The binder covered a surface of threonylcarbamoyl-AMP synthase from Gammaproteobacteria formed by two helices and nearby loops. One helix, near the N-terminus, presented a leucine and a tryptophan, while the other, much later in the chain, offered a proline, a leucine and an arginine.

Target sequence: MPTSLWHIQQASRVVRQGGVIAYPTEAVWGVGCDPANDAAIQRILELKSRPAHKGLVVVAADLSQLNDWLLPLHDDDLAQITPTWPGPVSWVLPCKPEVSSLLRGQHDSLAVRISDHPLVRALCLEVGPLVSTSANPAGKEPARTPLRVRQYFRDQLDAIVPGQLGGNAQPSQIRTLDGQRLR

Starting minibinder sequence: MTQLERYYMALEAKEAVIAAERNRLYLEYQATGDMKVYKKLRRVNARAERLPAEMQALIAKYQ

Backbone model:
């Protein structure tokens, strides 16, 4: 089903107002919010029963959207990162000190990704970067359908964006600049 | 396929029809400012706003 302009604009308004949305991604349904809004991030952590020290991924439509979040990257690091994007790889990159500890956890870094999914890209183009985490409470399988999203979260989400998963079998990898794969 | 899944798919089909009409009317109103189009858009918006509650009621029935 093609992404509806109305639904993208609705979800964007919800995000700007501090709401929490669910949306389809490449592999599984995600839950997201404005990464600058601590109250919204806290709601996500509570919905998932997720410890804040683990941090959260932030997705964007292009690297320039992350300028307010990341420290400047060396050209050698950019050369490693940019061939994987847009794509299914999240990179753990040095972040500005004002980035919320709810996003970065106990680290001085933030996991970020440039999404190739058309709906995710459309959302990010409207609202900027989004928090992105799998749509499931701790201990449960990530939701692969909007029915499962509603079964997990019921009326606790402010919007569920209609759309289709991107067909990847697995969620994105998370890598560090020193070559470590965290998942 | 479960009965819940069948009924939920029917609501998803309804959602898609409403979303297409809403999007069409939204664009037409932006282009024309026509009050008749605006009134139709309001009615379609009201239909769309009821869908989440219908979906949750369906899920609650099969819990």
């Amino acid at each position: 089903m093609p992404t509806s302009l109305w639904h993208i604009q609705q979800a964007s308004r919800v995000v700007r107002q501090g709401g929490v949305i669910a949306y389809p991604t490449e592999a599984v349904w995600g839950v997201g919010c404005d990464p600058a809004n601590d109250a919204a991030i806290q709601r996500i952590l509570e919905l998932k029963s997720r410890p804040a020290h683990k941090g959260l991924v932030v997705v964007a439509a292009d690297l320039s959207q992350l300028n307010d979040w990341l420290l400047p990257l060396h050209d050698d690091d950019l050369a490693q990162i940019t061939p994987t994007w847009p794509g299914p790889v999240s990179w753990v990159l040095p972040c500005k000190p004002e980035v919320s500890s709810l996003l970065r956890g106990q680290h001085d870094s933030l996991a970020v990704r440039i999404s190739d999914h058309p709906l995710v890209r459309a959302l990010c183009l409207e609202v900027g970067p989004l928090v992105s985490t799998s749509a499931n409470p701790a201990g449960k399988e990530p939701a692969r359908t909007p029915l499962r999203v509603r079964q997990y979260f019921r009326d606790q989400l402010d919007a569920i964006v209609p759309g289709q998963l991107g067909g990847n079998a697995q969620p994105s990898q998370i890598r560090t600049l020193d070559g470590q794969r965290l998942r | 396929m479960t009965q819940l899944e069948r009924y939920y798919m029917a609501l998803e089909a309804k959602e898609a029809v409403i979303a297409a009409e809403r999007n069409r009317l939204y664009l037409e109103y932006q282009a024309t400012g026509d009050m008749k189009v605006y009134k139709k858009l309001r009615r379609v918006n009201a239909r769309a706003e009821r869908l989440p509650a219908e979906m949750q009621a369906l899920i609650a029935k099969y819990q």

All structures and binding effects described here were computed rather than measured. In the starting design, binder R22, N23 and Y26, on helix 1, met the patch around target W6. Binder L4 and Y8 on the same helix, with M55, Q56 and I59 on helix 2, covered target P146, L147, R150 and R154.

## Step 1: E12K/E15Q/R22M

The E12K/E15Q/R22M variant was predicted to be a far weaker binder than the starting design. On helix 1, E12 and E15 had grazed target P146 and P162, respectively, and R22 had rested against target W6. The variant could not be placed reliably on the target, and the loss could not be assigned to any one mutation.

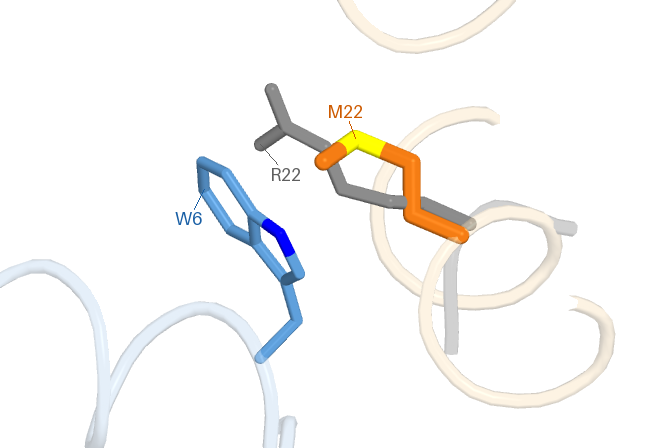
R22M is overlaid on the earlier pose beside target W6, with the old side chain gray, the new one orange and the target blue. Only one of the repeated predictions is pictured each time, with dashes for its possible hydrogen bonds; the description keeps to bonds found in a majority of the models.

## Step 2: I59V

With I59V, the binder was expected to hold the target far more tightly, and this became the best design so far. On helix 2, isoleucine had lain against target L147 and R150, whereas valine met R150 and Q151. Binder A48 and E49 gained contact with target W6, although binder N23 and Q56 lost hydrogen bonds to the target backbone. Removing one methylene group may have let the whole binder settle differently.

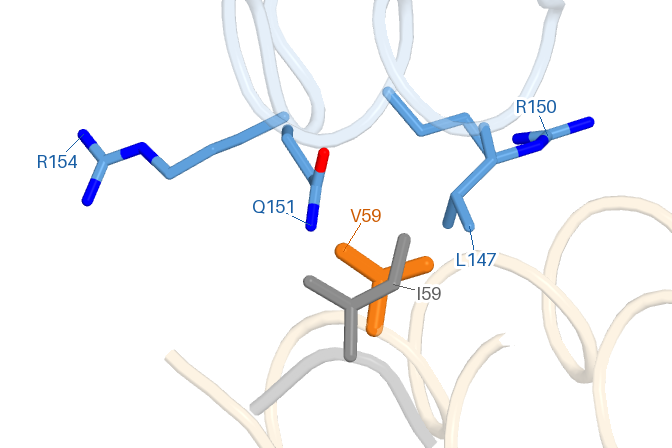
I59V is shown with target L147, R150, Q151 and R154.

## Step 3: A48W

Against the best design so far, the predicted binding of A48W was judged worse. Alanine on helix 2 had touched target W6. Tryptophan reached both W6 and H7 of the target, but binder E49 lost its contact with W6, suggesting that the large ring disturbed the neighbouring fit.

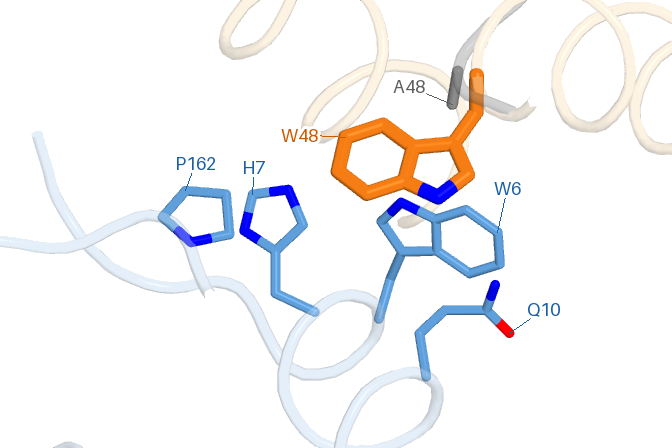
A48W is shown with target W6, H7, Q10 and P162.

## Step 4: E15M

In the model, E15M looked like a far worse binder than the best design so far. The helix 1 glutamate had leaned on target P162, and the variant had no dependable bound arrangement. Methionine might seem a suitable partner for proline, so that contact alone did not explain the loss.

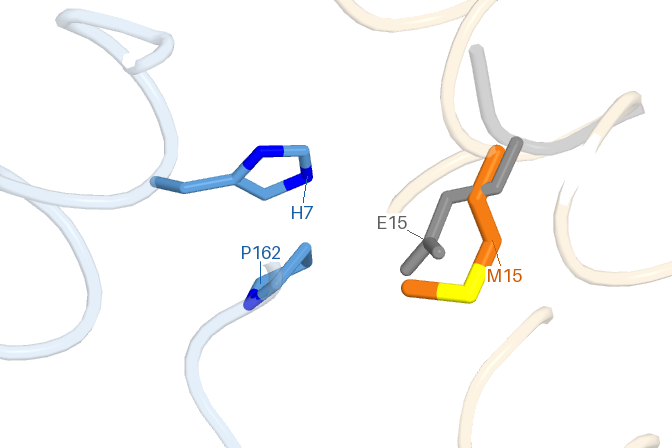
E15M is overlaid on the earlier pose near target H7 and P162.

## Step 5: E12V

The predicted outcome of E12V for engagement of the target was a loss. Glutamate had only brushed target P146, and valine made no lasting contact, while binder Q56 came against target R150. These small changes explained little, although valine's low helix propensity may have been a burden on helix 1.

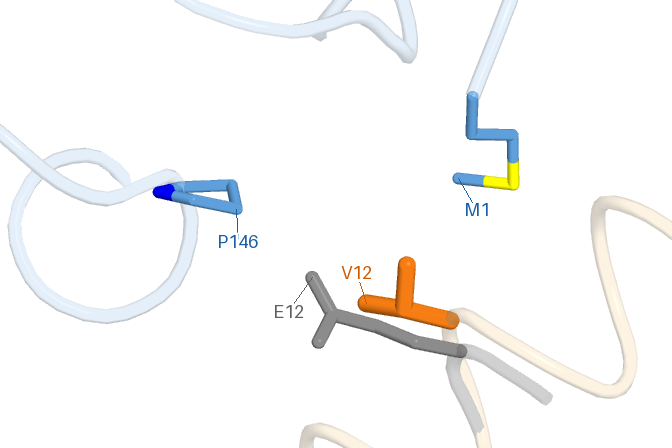
E12V is shown with target M1 and P146.

## Step 6: L4W

Computationally, the binder carrying L4W bound much less favorably than the best design so far. L4, near the start of helix 1, had made a hydrophobic contact with target L147. No convincing complex emerged with tryptophan, whose rigid ring was perhaps too large for this position.

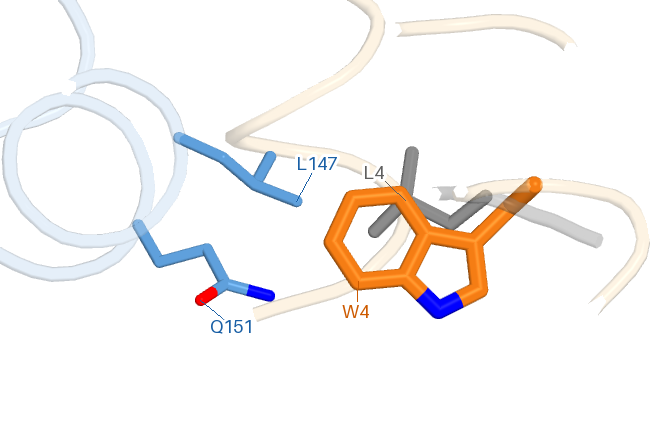
L4W is overlaid on the earlier pose near target L147 and Q151.

## Step 7: Q56E

The Q56E variant was about equal to the best design so far in predicted binding, and was not kept. Glutamate on helix 2 preserved glutamine's contact with target R154 and added a salt bridge to it. It also lay near target D155, where repulsion between like charges may have cancelled the benefit.

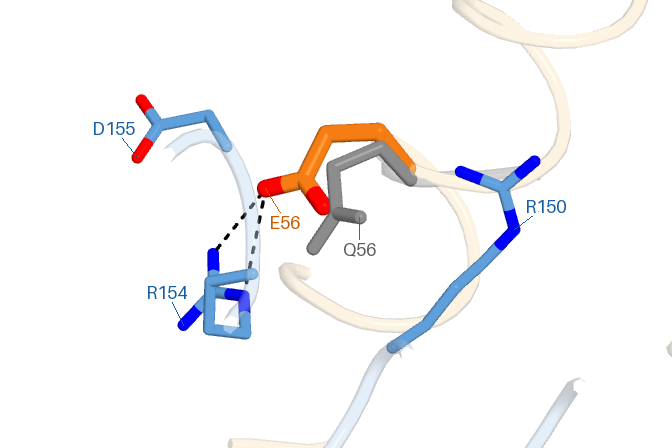
Q56E is shown with target R150, R154 and D155.

## Step 8: V59T

With V59T, the binder was expected to bind far less tightly. Valine had nestled against target R150 and Q151, but the variant's position on the target was uncertain. Threonine has nearly the same shape, with a hydroxyl replacing a methyl group, so this site probably needed a nonpolar surface.

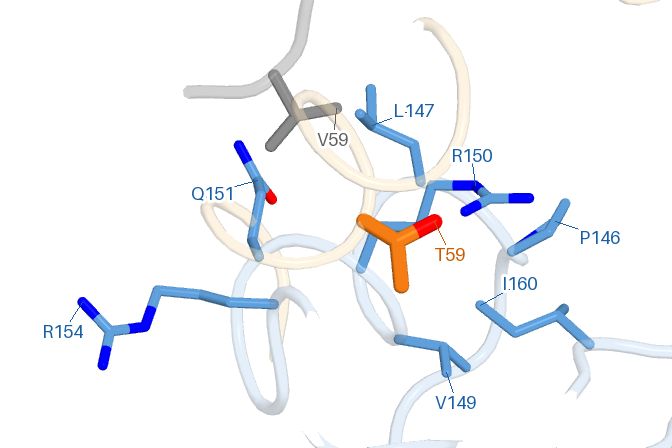
V59T is overlaid on the earlier pose among target residues including L147, R150, Q151 and R154.

## Step 9: R22I

When R22I was compared with the best design so far, its computed binding was judged equivalent, and arginine stayed. Isoleucine lay against target W6 as arginine had, while binder N45 gained packing and a hydrogen bond with that tryptophan. A positive charge at binder position 22 thus seemed dispensable.

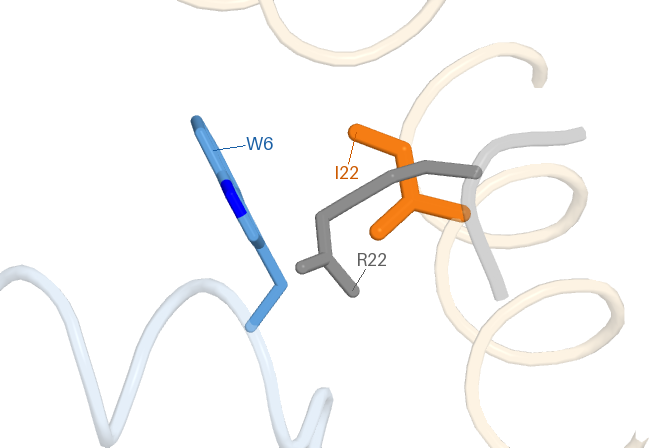
R22I is shown with target W6.

## Step 10: A48Q

The A48Q variant looked, in prediction, like a worse binder than the best design so far. Glutamine retained alanine's contact with target W6, and binder E15 gained packing and a hydrogen bond with target H7. The contacts did not account for the loss, but together with A48W it suggested a preference for a small residue here.

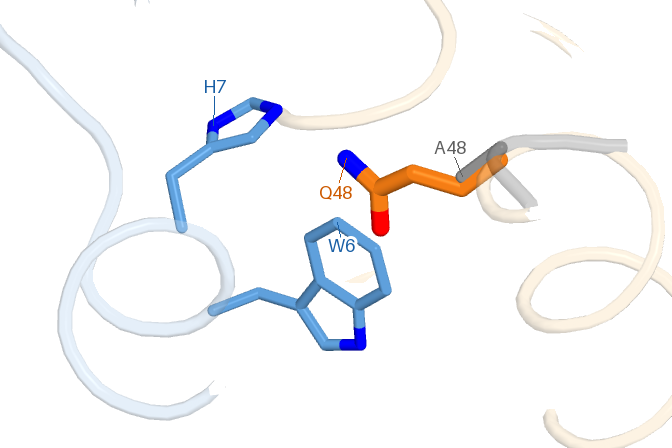
A48Q is shown with target W6 and H7.

## Step 11: L4H/E5I/Q56Y

For L4H/E5I/Q56Y, the computed outcome was a large loss of engagement. Binder L4 had sat against target L147, which binder E5 only skimmed, and binder Q56 had contacted target R154. The variant found no reliable placement. Disruption of the leucine pair was a plausible cause, but could not be separated from the other changes.

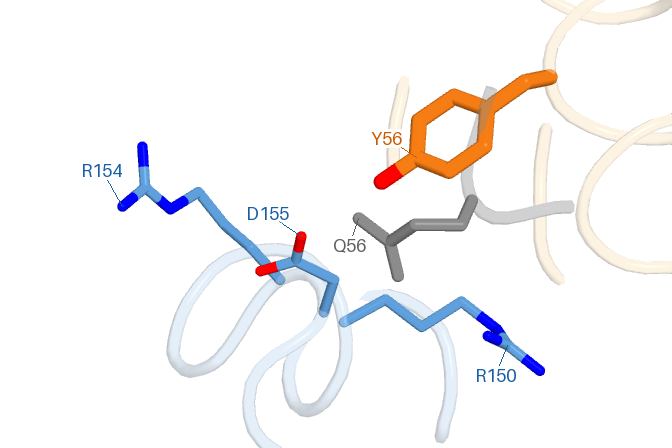
Q56Y is overlaid on the earlier pose near target R150, R154 and D155.

## Step 12: L4F/N45D/Q63D

Computationally, L4F/N45D/Q63D bound far less favorably than the best design so far. Binder L4 had engaged target L147, while N45 on helix 2 and Q63 in the terminal loop had only grazed target W6 and R154, respectively. No trustworthy complex was obtained. This was consistent with a need for leucine at binder position 4, although either aspartate could have contributed.

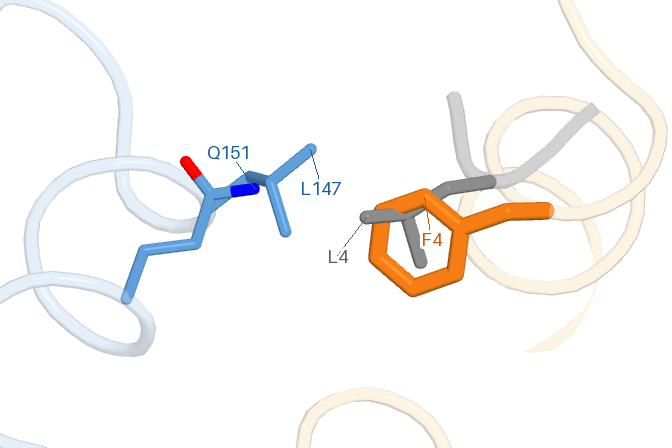
L4F is shown with target L147 and Q151.

## Step 13: R22Q

The R22Q variant was predicted to be a stronger binder than the best design so far, and the mutation was carried forward with I59V. Glutamine kept the contact with target W6 and added a hydrogen bond to target H7. Binder N23 gained contact with target S4 and a hydrogen bond to the backbone of target L5, and binder N45 met target W6. Since arginine and isoleucine had also touched W6, the advantage plausibly came from the new polar contacts.

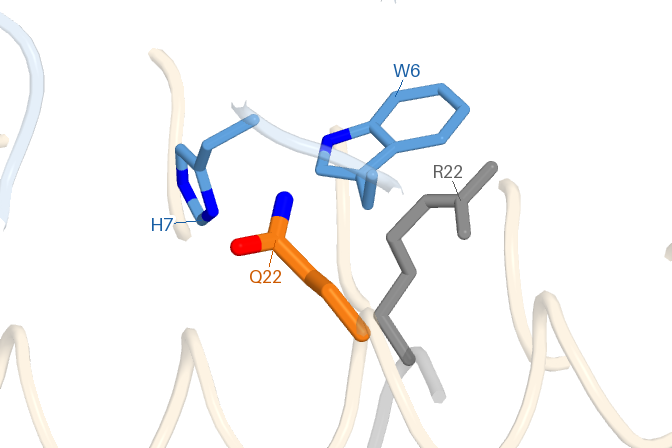
R22Q is shown with target W6 and H7.

## Step 14: A19N

With A19N, the binder was expected to grip the target more firmly, and the mutation was retained. Alanine on helix 1 had scarcely reached target M1, S4 and H7, whereas asparagine lay against H7 and hydrogen-bonded to it. Binder Q22 and L27 gained packing with target H7 and L5, respectively, and binder N23 formed a hydrogen bond to target S4, although binder E15 lost its packing with target P162. The short amide apparently suited the histidine ring and helped seat this stretch of helix.

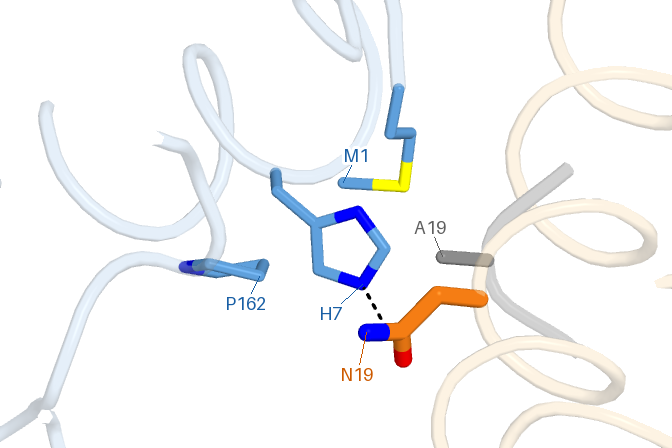
A19N is shown with target M1, H7 and P162.

## Step 15: Q30L/P52N/A60D

Set against the best design so far, Q30L/P52N/A60D was judged better in predicted binding, and all three mutations were kept. On helix 2, N52 hydrogen-bonded to target R150, which proline had only brushed, and D60 formed a salt bridge with target R154, where alanine had lacked a steady partner. On helix 1, position 30 went from no stable contact to a light touch on target L5. Binder Q56 gained packing and a hydrogen bond with target R150 as binder M55 lost its packing there. Polar partners for the arginines and removal of a helical proline could both have helped, but no mutation was tested alone.

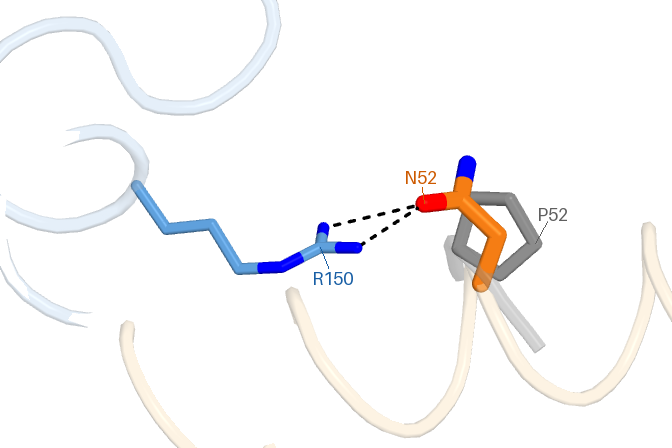
P52N is shown with target R150.

## Step 16: N23Y/M55W/V59E

As modelled, N23Y/M55W/V59E looked like a far worse binder than the best design so far. Binder N23 had hydrogen-bonded to target S4 and the backbone of target L5 and W6. Binder V59 had rested on target R150 and Q151, with binder M55 only skimming R150. The variant had no well-defined bound position. Lost hydrogen bonds, added bulk and a charge in place of valine were all possible causes.

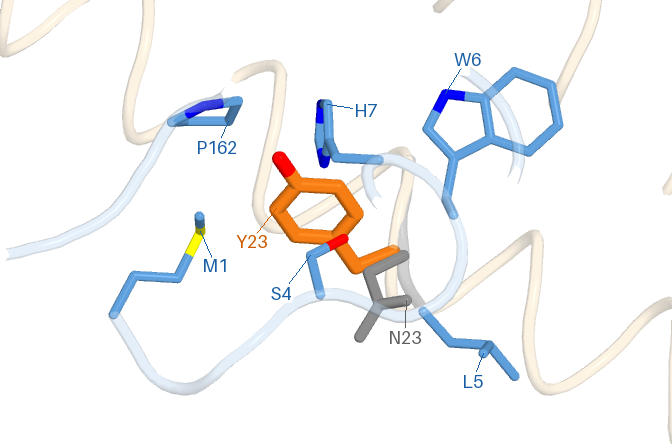
N23Y is overlaid on the earlier pose among target residues including S4, L5, W6 and H7.

## Step 17: Q56E

In this later background, Q56E brought essentially no change in predicted engagement, and glutamine was retained. It had hydrogen-bonded to the side chain and backbone of target R150 and lain against target R150 and R154. Glutamate only grazed target R150 and D155, while binder M55 regained its packing with R150, perhaps in compensation.

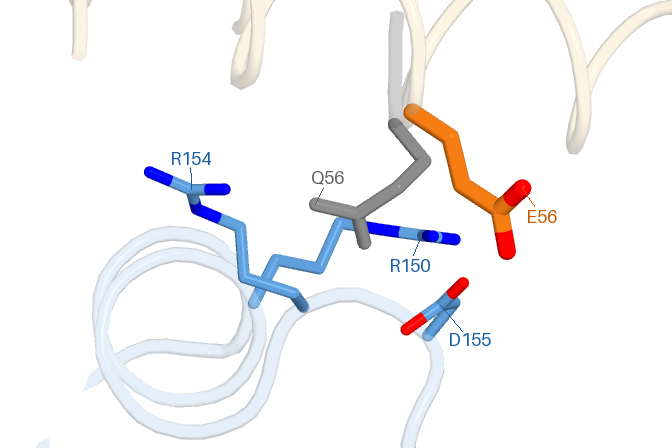
Q56E is shown beside target R150, R154 and D155.

## The final design and the target's preferences

The best design overall carried A19N/R22Q/Q30L/P52N/I59V/A60D. It was predicted to bind far better than the starting design, and its interface was modelled with confidence.

Final sequence: MTQLERYYMALEAKEAVINAEQNRLYLEYLATGDMKVYKKLRRVNARAERLNAEMQALVDKYQ

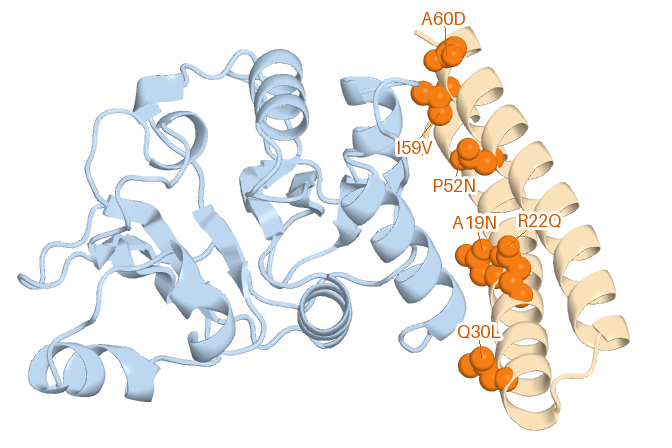
The whole final complex is shown with the target pale blue, the binder pale orange and the side chains that differ from the start as orange spheres.

At the target's N-terminal patch, the predictions favored neutral amides: binder N19 and Q22 for target H7, and binder N23 for target S4 and the adjacent backbone. Around them, binder Y26, L27, L41 and N45 covered target L5 and W6. At the other patch, they favored leucine at binder position 4 against target L147 and a compact, nonpolar valine at position 59 against target R150 and Q151, alongside the unchanged binder Y8. Binder N52 and D60, favored as a group with L30, supplied polar partners for target R150 and R154, while binder position 56 accepted glutamine or glutamate about equally.

The predictions disfavored tryptophan at binder position 4, larger replacements for A48, a polar side chain at position 59, and the hydrophobic replacements tried for E12 and E15. Additional contacts alone did not ensure better predicted binding, which appeared to depend on matching each side chain's size and polarity to its site.